The target is urease subunit gamma from Pseudomonadota, possibly a single domain of it: MDLRPFPFPLRQRGELLVDPRVEPRARLARGVKLNHPEAIALITDYVVEGARDGRSVADLMQAGAHVITKDQCMDGIPEMIHDVQVEATFPDGTKLVTVHHPIR

The starting binder is a nanobody, numbered sequentially along its chain: QVQLVESGGGLVQPGGSLRLSCAASRSISNAYMIGWYRQAPGKERESVASHYPALNPTYADSVKGRFTISRDNAKNTVYLQMNSLKPEDTAVYYCTTRLEGERTPSWGQGTQVTVSS

This is the structural model for those sequences.
Amino acid sequence: MDLRPFPFPLRQRGELLVDPRVEPRARLARGVKLNHPEAIALITDYVVEGARDGRSVADLMQAGAHVITKDQCMDGIPEMIHDVQVEATFPDGTKLVTVHHPIR
Amino acid sequence: QVQLVESGGGLVQPGGSLRLSCAASRSISNAYMIGWYRQAPGKERESVASHYPALNPTYADSVKGRFTISRDNAKNTVYLQMNSLKPEDTAVYYCTTRLEGERTPSWGQGTQVTVSS
């Protein structure tokens, strides 16, 4: 087990951290600005959960650009992230969702 | 499974407003998602508004600026405020939520909204 500090070493490799106490949504709820990997993780999770909930690709592409704002991110992060591409499982199959300019 | 009951639908003239309510049989404070969908005759059901905790609410382009999703956790109720209604908004509106422990969303029975002069 890799015991490195949160936030994302195991999640970025597809594994859940053994200490889940720090979660990007929980940080955002406390008013802590997001760093680069946290912003990516939130947008990705939004798309994955939306696909699981049966939302369409077109809906998720559009809505994904409005789930977090630049004021919720550390300076420079919105400009660093041009696109987020997520391969997500929908009820009718696996599809690619691309969120363009996701932080506004 | 949570039971969801929508109310507040009806007949309204173009330009009018309605507020839909969705009463949940269990707490929605920890819901992974709350949302509203609609289905017009002969069309597929489409997402209208969604809220995932800690994230900003999102809206279909066709309703953005006119519709607002909200909730009152104390009343265990989800709302959809619909302003500047158009005939194109005519549909059955469904409340949906996915609670902790549920594999798929729960759905209400729907409430009819008809926008016609």
């Amino acid at each position: 087990m890799d015991l490195r500090p949160f936030p994302f070493p195991l999640r970025q490799r597809g594994e859940l951290l053994v200490d889940p106490r720090v979660e990007p949504r929980a940080r955002l709820a406390r008013g802590v600005k997001l760093n680069h990997p946290e912003a990516i993780a939130l947008i990705t999770d939004y798309v994955v959960e939306g696909a699981r909930d049966g939302r369409s690709v077109a809906d998720l592409m559009q809505a994904g650009a409005h789930v977090i704002t630049k004021d919720q991110c550390m300076d420079g992060i919105p400009e660093m992230i041009h696109d987020v591409q997520v391969e997500a499982t929908f009820p009718d199959g696996t599809k690619l969702v691309t969120v363009h300019h996701p932080i506004r | 499974q949570v039971q969801l009951v929508e109310s507040g639908g009806g007949l309204v003239q173009p330009g009018g407003s309605l507020r839909l309510s969705c009463a949940a049989s269990r707490s929605i404070s920890n819901a992974y998602m709350i949302g509203w969908y609609r289905q017009a005759p002969g069309k597929e059901r489409e997402s209208v508004a969604s809220h995932y905790p800690a994230l900003n609410p999102t809206y279909a382009d066709s309703v953005k600026g006119r519709f607002t999703i909200s909730r009152d956790n104390a009343k265990n109720t989800v709302y959809l405020q619909m302003n500047s209604l158009k005939p194109e908004d005519t549909a059955v509106y469904y409340c949906t939520t996915r609670l902790e422990g549920e594999r798929t969303p729960s759905w209400g029975q729907g409430t009819q909204v008809t926008v016609s002069s």

Structures and binding changes are computed rather than measured, and each outcome reflects how a model rates the variant's predicted interface.

## Variant 1: positions 55 and 105

p.Leu55Gln/p.Pro105Leu is predicted to impair binding. In the starting design, Leu55 in CDR2 rests against the target's Leu42, Tyr46 and Val67, while Pro105 in CDR3 touches target Asp53. Glutamine may suit that hydrophobic patch poorly, but the variant has no reliable pose and either mutation could be responsible.

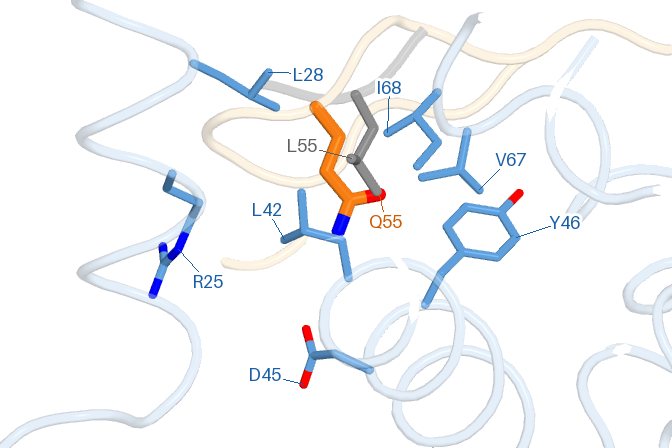
p.Leu55Gln near target Leu42, Tyr46 and Val67, with the old side chain gray, the new one orange and target residues blue. These views use one predicted model apiece and draw its polar contacts as dashes; the text follows the consensus of the predictions, so the two can differ.

## Variant 2: positions 50 and 52

With p.Ser50Lys/p.Tyr52Thr, predicted binding is reduced. The binder's Tyr52 lies against target Tyr46 and Glu49 and hydrogen-bonds to target Asp53, a reach that threonine probably lacks. Ser50 only grazes target Arg55, which a lysine might repel. The model cannot place the variant with confidence, so both explanations are tentative.

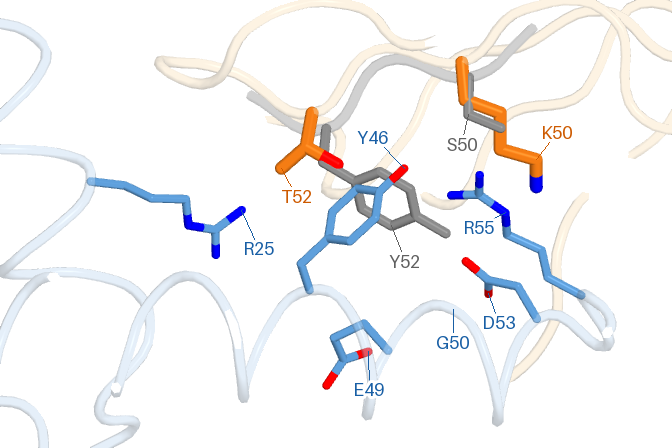
p.Tyr52Thr and p.Ser50Lys with target Tyr46, Glu49, Asp53 and Arg55.

## Variant 3: position 59

p.Tyr59Val gives a predicted gain. Both side chains at this CDR2 position only brush target Gln62, so the contacts do not explain it. The variant becomes the working design.

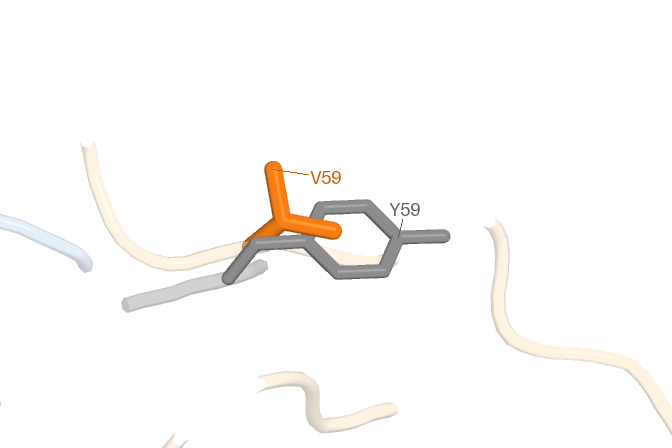
p.Tyr59Val, with no target residue near enough to draw.

## Variant 4: positions 53, 98 and 103

p.Pro53Ile/p.Arg98Asn/p.Arg103Phe is inferior by the score. Arg98 in CDR3 forms salt bridges with target Glu49 and Asp53, whereas Asn98 holds no lasting contact. Position 103 is marginal before and after. The backbone of Ile53 and the binder's Tyr32 gain hydrogen bonds to target Arg25, but Met33 and Pro105 leave target Asp53. Losing the salt bridges is a plausible cause, though it is not isolated.

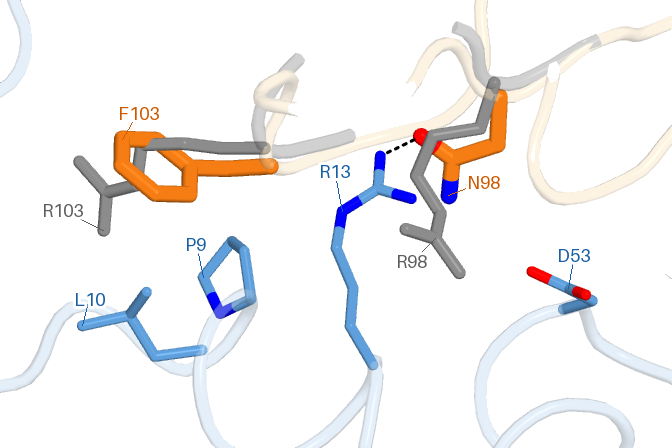
p.Arg98Asn and p.Arg103Phe with target Pro9, Leu10, Arg13 and Asp53, the old binder laid onto the new pose.

## Variant 5: position 33

A predicted loss follows p.Met33Tyr. Met33 in CDR1 sits against target Asp53, and tyrosine keeps that contact while also reaching target Arg55. The contacts offer no clear reason for the loss, though a rigid ring may fit less easily than a flexible methionine.

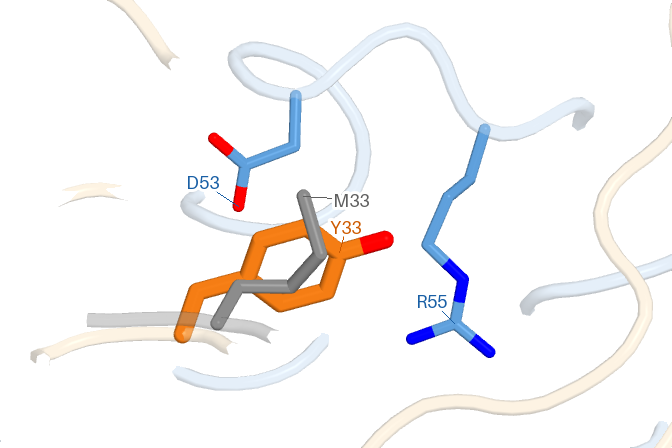
p.Met33Tyr beside target Asp53 and Arg55.

## Variant 6: positions 52, 55 and 103

p.Tyr52His/p.Leu55Tyr/p.Arg103Pro is predicted to impair binding severely, and no dependable pose emerges. It alters two central CDR2 residues together: Tyr52, which bonds to target Asp53, and Leu55, which covers the hydrophobic patch. Arg103 has little contact to lose, but proline could reshape CDR3. Their effects cannot be separated.

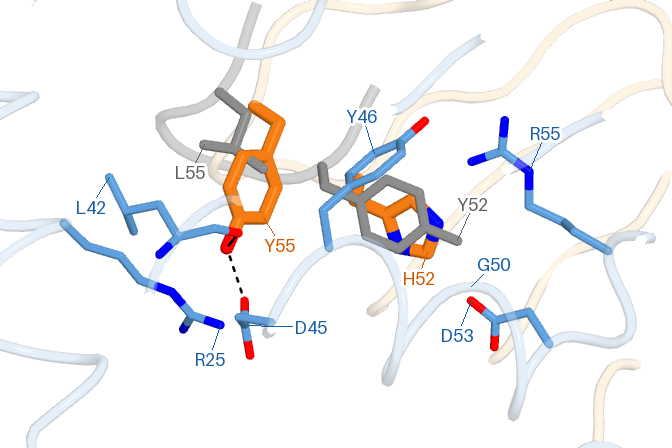
p.Leu55Tyr and p.Tyr52His with target Leu42, Asp45, Tyr46 and Asp53.

## Variant 7: positions 32, 53 and 100

p.Tyr32His/p.Pro53Tyr/p.Glu100Arg brings a large predicted gain. Tyr32 in CDR1 has no stable contact, but His32 touches and hydrogen-bonds to target Glu49. Where Pro53 only skims target Arg25, Tyr53 lies against Arg25 and Leu42 and hydrogen-bonds to Asp45. Position 100 makes no lasting contact either way.

The binder's Ala54 also moves from target Arg25 to Leu28 and Ala29, and Leu55 gains target Leu28. This wider coverage of the target's helices may explain the gain, although no single mutation can be credited. All three are carried forward.

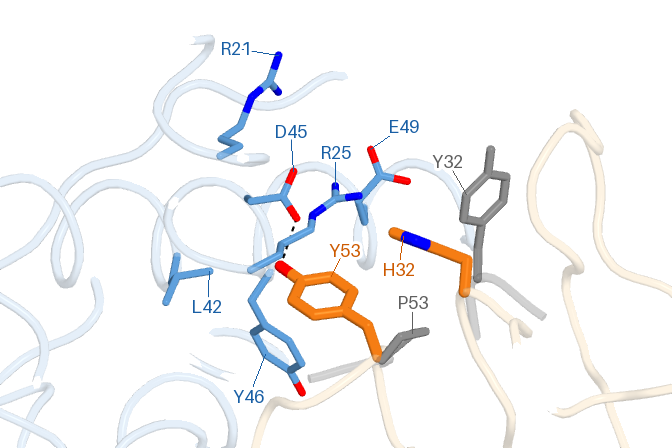
p.Pro53Tyr and p.Tyr32His with target Arg25, Leu42, Asp45 and Glu49.

## Variant 8: position 100

Predicted binding is essentially unchanged by p.Arg100Lys. Neither basic side chain engages the target steadily. The binder's Tyr53 loses its bond to target Asp45 amid other small shifts, suggesting that this bond is dispensable. The working design keeps Arg100.

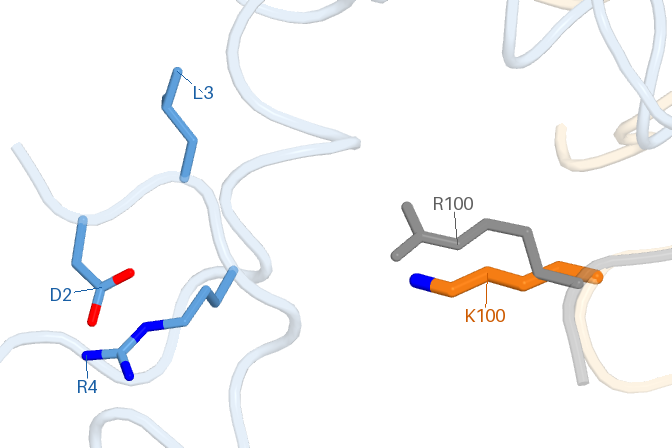
p.Arg100Lys with target Asp2, Leu3 and Arg4.

## Variant 9: position 55

p.Leu55Arg produces a predicted loss. Leu55 now nestles among target Leu28, Tyr46, Val67 and Ile68. Arginine keeps Val67, contacts Leu42 and its backbone, and forms a salt bridge with Asp45, but gives up Leu28, Tyr46 and Ile68. The new charge pair apparently does not repay the lost hydrophobic packing.

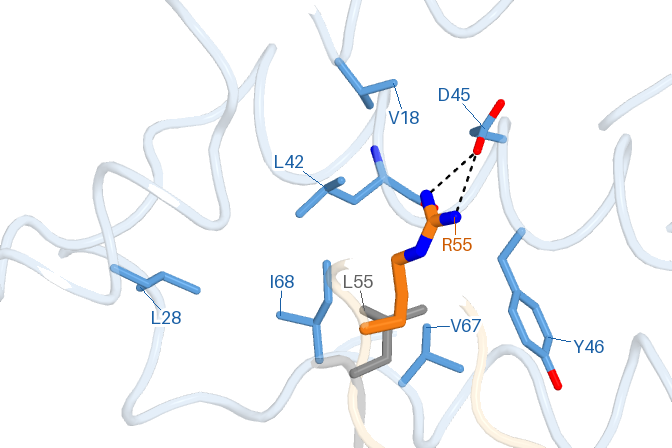
p.Leu55Arg among target Leu28, Leu42, Asp45, Tyr46, Val67 and Ile68.

## Variant 10: positions 52, 102 and 103

For p.Tyr52Trp/p.Glu102His/p.Arg103Asp, predicted binding is reduced. Tryptophan keeps the packing against target Tyr46 and Glu49 and adds Asp45, but lacks tyrosine's hydrogen bond to target Asp53. In CDR3, Glu102's faint contact with target Arg52 and Arg103's backbone bond to it both disappear. Either set of losses could matter.

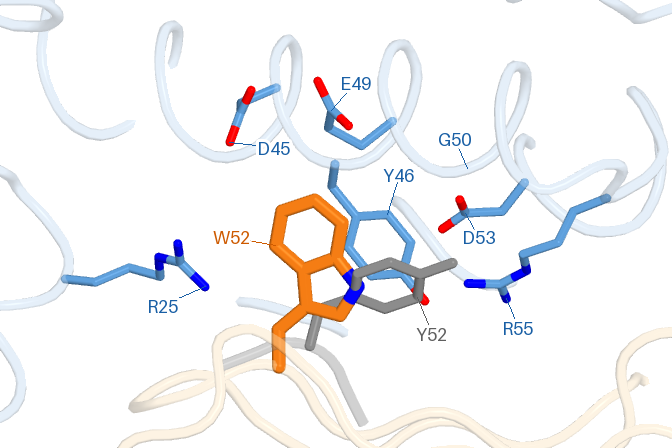
p.Tyr52Trp with target Asp45, Tyr46, Glu49 and Asp53.

## Variant 11: positions 32 and 59

p.His32Tyr/p.Val59Tyr, which restores two starting residues, is far inferior by the score. Tyr32 trades histidine's hydrogen bond with target Glu49 for bonds to Arg25 and Asp45, while position 59 still only brushes target Gln62. The binder's Ser50 also loses a bond to target Arg55. These changes hardly explain so large a drop, but its direction agrees with the earlier preference for Val59.

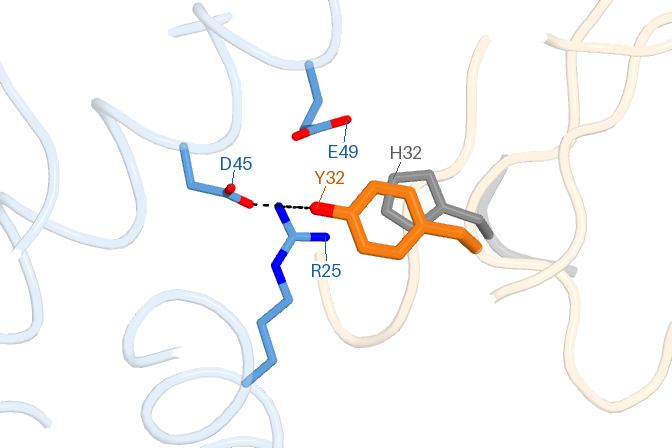
p.His32Tyr with target Arg25, Asp45 and Glu49.

## Variant 12: position 98

p.Arg98Glu is predicted to impair binding. Arg98 pairs with target Glu49 and Asp53, at the price of lying near target Arg52. Glutamate inverts this, bridging to Arg52 while facing both acids. The acidic pair seems to dominate this site, favoring a positive charge on the binder.

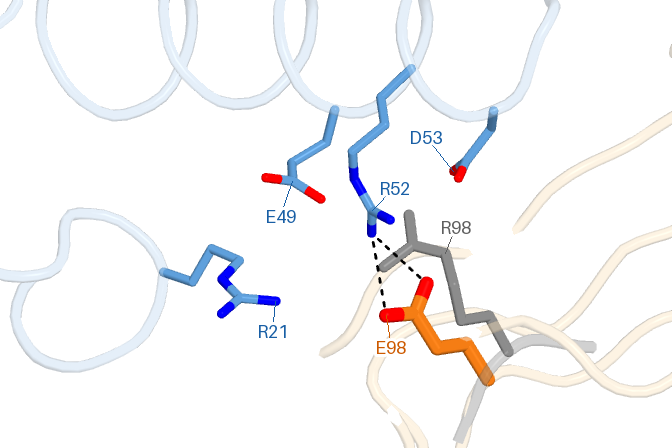
p.Arg98Glu with target Glu49, Arg52 and Asp53.

## Variant 13: positions 34 and 55

With p.Ile34Val/p.Leu55Tyr, predicted binding is improved. Position 34 has no stable target contact before or after. Tyr55 keeps leucine's contacts with target Leu28, Tyr46, Val67 and Ile68, adds Leu42, and hydrogen-bonds to Asp45 and the Leu42 backbone. The binder's Tyr53 meanwhile lets go of Asp45.

Unlike arginine, tyrosine reaches the polar rim while still covering the hydrophobic patch. That probably helps, although Val34 may contribute indirectly. Tyr55 also appears in variant 6, a reminder that a combination's result need not apply to each mutation in it. Both mutations join the working design.

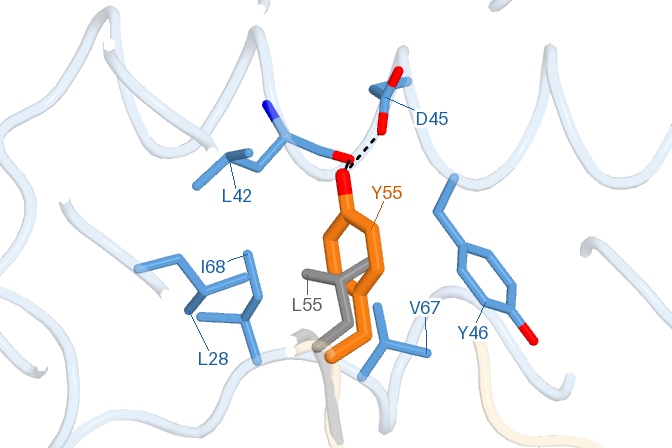
p.Leu55Tyr among target Leu28, Leu42, Asp45, Tyr46, Val67 and Ile68.

## Variant 14: positions 32 and 105

p.His32Tyr/p.Pro105Ala leaves predicted binding about level. His32 by now only grazes target Arg25, whereas Tyr32 rests on Arg25 and Glu49 and bonds to Asp45. Ala105 loses most of proline's contact with target Asp53. The effects may cancel, or both may be small, and neither mutation is kept.

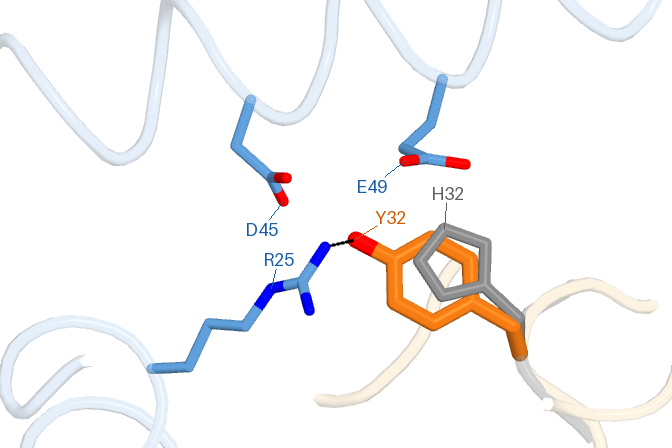
p.His32Tyr beside target Arg25, Asp45 and Glu49.

## Variant 15: positions 54 and 56

A large predicted loss accompanies p.Ala54Trp/p.Asn56Ser. Ala54 fits against target Leu28 and Ala29, but the bulky tryptophan lies on Arg25 instead, and the binder's Tyr53 loses its packing there. Asn56 hydrogen-bonds to the backbone of target Val67 and to Gln72, while the shorter serine merely skims His66 and Val67. Either change could loosen CDR2.

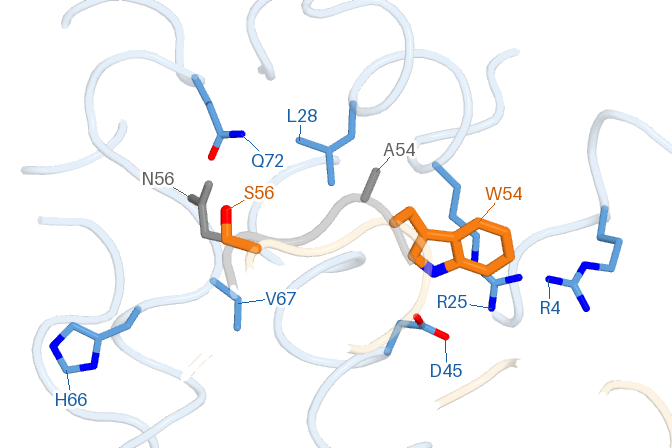
p.Asn56Ser and p.Ala54Trp with target Arg25, Leu28, His66, Val67 and Gln72.

## Variant 16: positions 52, 55 and 105

p.Tyr52Lys/p.Tyr55Phe/p.Pro105Phe sharply reduces predicted binding. In the working design, Tyr52 spans target Tyr46, Glu49, Gly50, Asp53 and Arg55, a surface that lysine would probably cover less well. Phe55 lacks tyrosine's hydroxyl, and Phe105 adds bulk where proline meets target Asp53. Without a trustworthy pose, the cause stays uncertain.

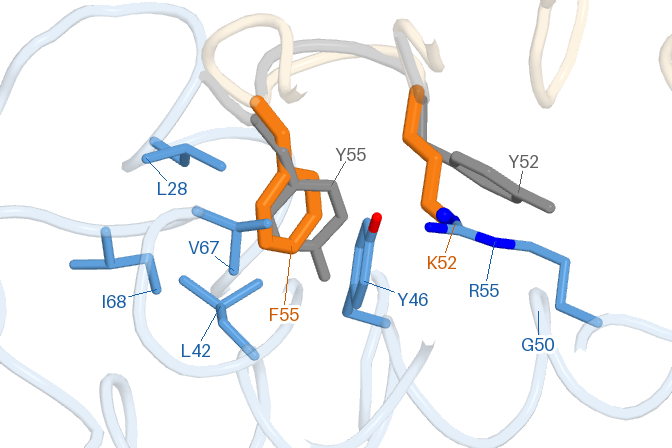
p.Tyr55Phe and p.Tyr52Lys with target Leu42, Tyr46, Arg55 and Val67, the variant laid onto the earlier design's pose.

## Variant 17: positions 33 and 58

p.Met33Leu/p.Thr58Ile is far inferior by the score, and its placement is unreliable. Met33 touches target Asp53, and Thr58 sits against target Ala63 and His66. Branched leucine or the larger, nonpolar isoleucine may fit these sites poorly, but there are no dependable new contacts to show it.

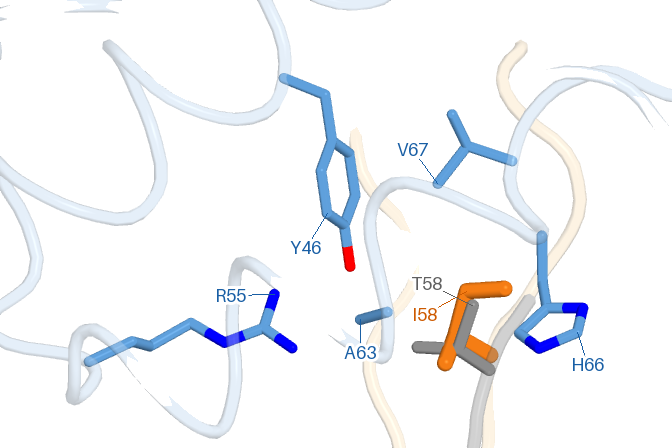
p.Thr58Ile with target Tyr46, Ala63, His66 and Val67.

## Variant 18: positions 52 and 55

p.Tyr52Glu/p.Tyr55Phe yields a predicted loss. Glu52 keeps contact with target Tyr46 and forms a salt bridge with Arg25, but loses tyrosine's other contacts and brings a negative charge near target Asp53. Phe55 preserves the hydrophobic packing without the bonds to target Leu42 and Asp45. Charge repulsion and the missing hydroxyls could each contribute.

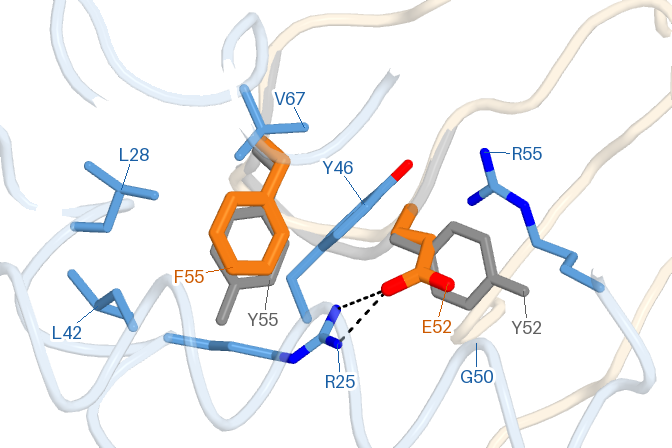
p.Tyr55Phe and p.Tyr52Glu with target Arg25, Leu28, Leu42, Tyr46 and Val67.

## Variant 19: positions 50, 52 and 105

p.Ser50His/p.Tyr52Ile/p.Pro105Tyr is predicted to impair binding. His50 keeps serine's hydrogen bond to target Arg55 and adds packing, and Tyr105 touches target Asp53 as proline does. Ile52, however, retains only target Tyr46, and the binder's Arg98 loses its salt bridge with Glu49. The shrunken contact around position 52 is the likeliest cause.

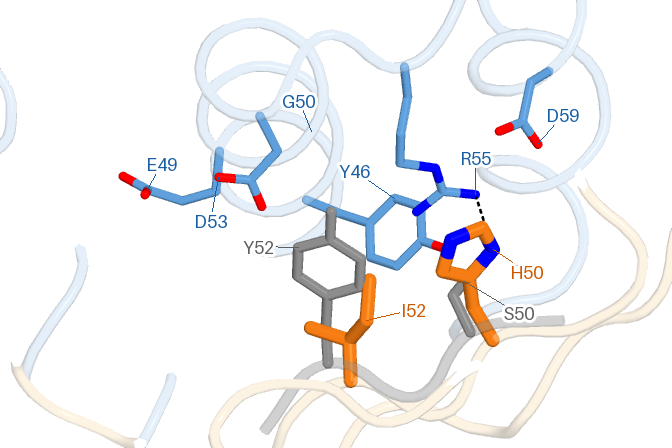
p.Tyr52Ile and p.Ser50His with target Tyr46, Glu49, Asp53 and Arg55.

## The resulting design

The best design is variant 13, which carries p.Tyr32His/p.Ile34Val/p.Pro53Tyr/p.Leu55Tyr/p.Tyr59Val/p.Glu100Arg. Its interface is modelled with confidence, and it is far superior to the starting design by the score.

Its sequence is: QVQLVESGGGLVQPGGSLRLSCAASRSISNAHMVGWYRQAPGKERESVASHYYAYNPTVADSVKGRFTISRDNAKNTVYLQMNSLKPEDTAVYYCTTRLRGERTPSWGQGTQVTVSS

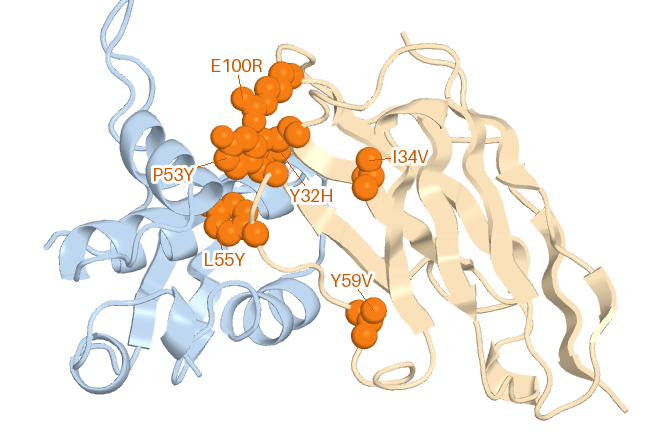
The whole final complex, with the target pale blue, the binder pale orange and side chains that differ from the start as orange spheres.

## What the predictions favor

CDR2 carries most of the interface. At binder position 55, the predictions favor a side chain that covers target Leu28, Leu42, Tyr46, Val67 and Ile68, with tyrosine also bonding to Asp45. At position 52 they favor tyrosine, lying along the target helix from Tyr46 to Asp53 and bonding to the latter. Every variant replacing it fares worse, though each has other mutations too.

Around these, the favored design has Tyr53 on target Arg25, a small Ala54 against Leu28 and Ala29, Asn56 bonded to Val67 and Gln72, and Thr58 against Ala63 and His66. These preferences come from combined mutations and are less certain. Single mutations support arginine over glutamate at binder position 98, facing target Glu49 and Asp53, as well as methionine over tyrosine at 33 and valine over tyrosine at 59. Position 100 accepts arginine or lysine.

The predictions argue against trading hydrophobic packing for a salt bridge at binder position 55, placing an acid near target Glu49 and Asp53, or combining bulk at position 54 with a shorter side chain at 56.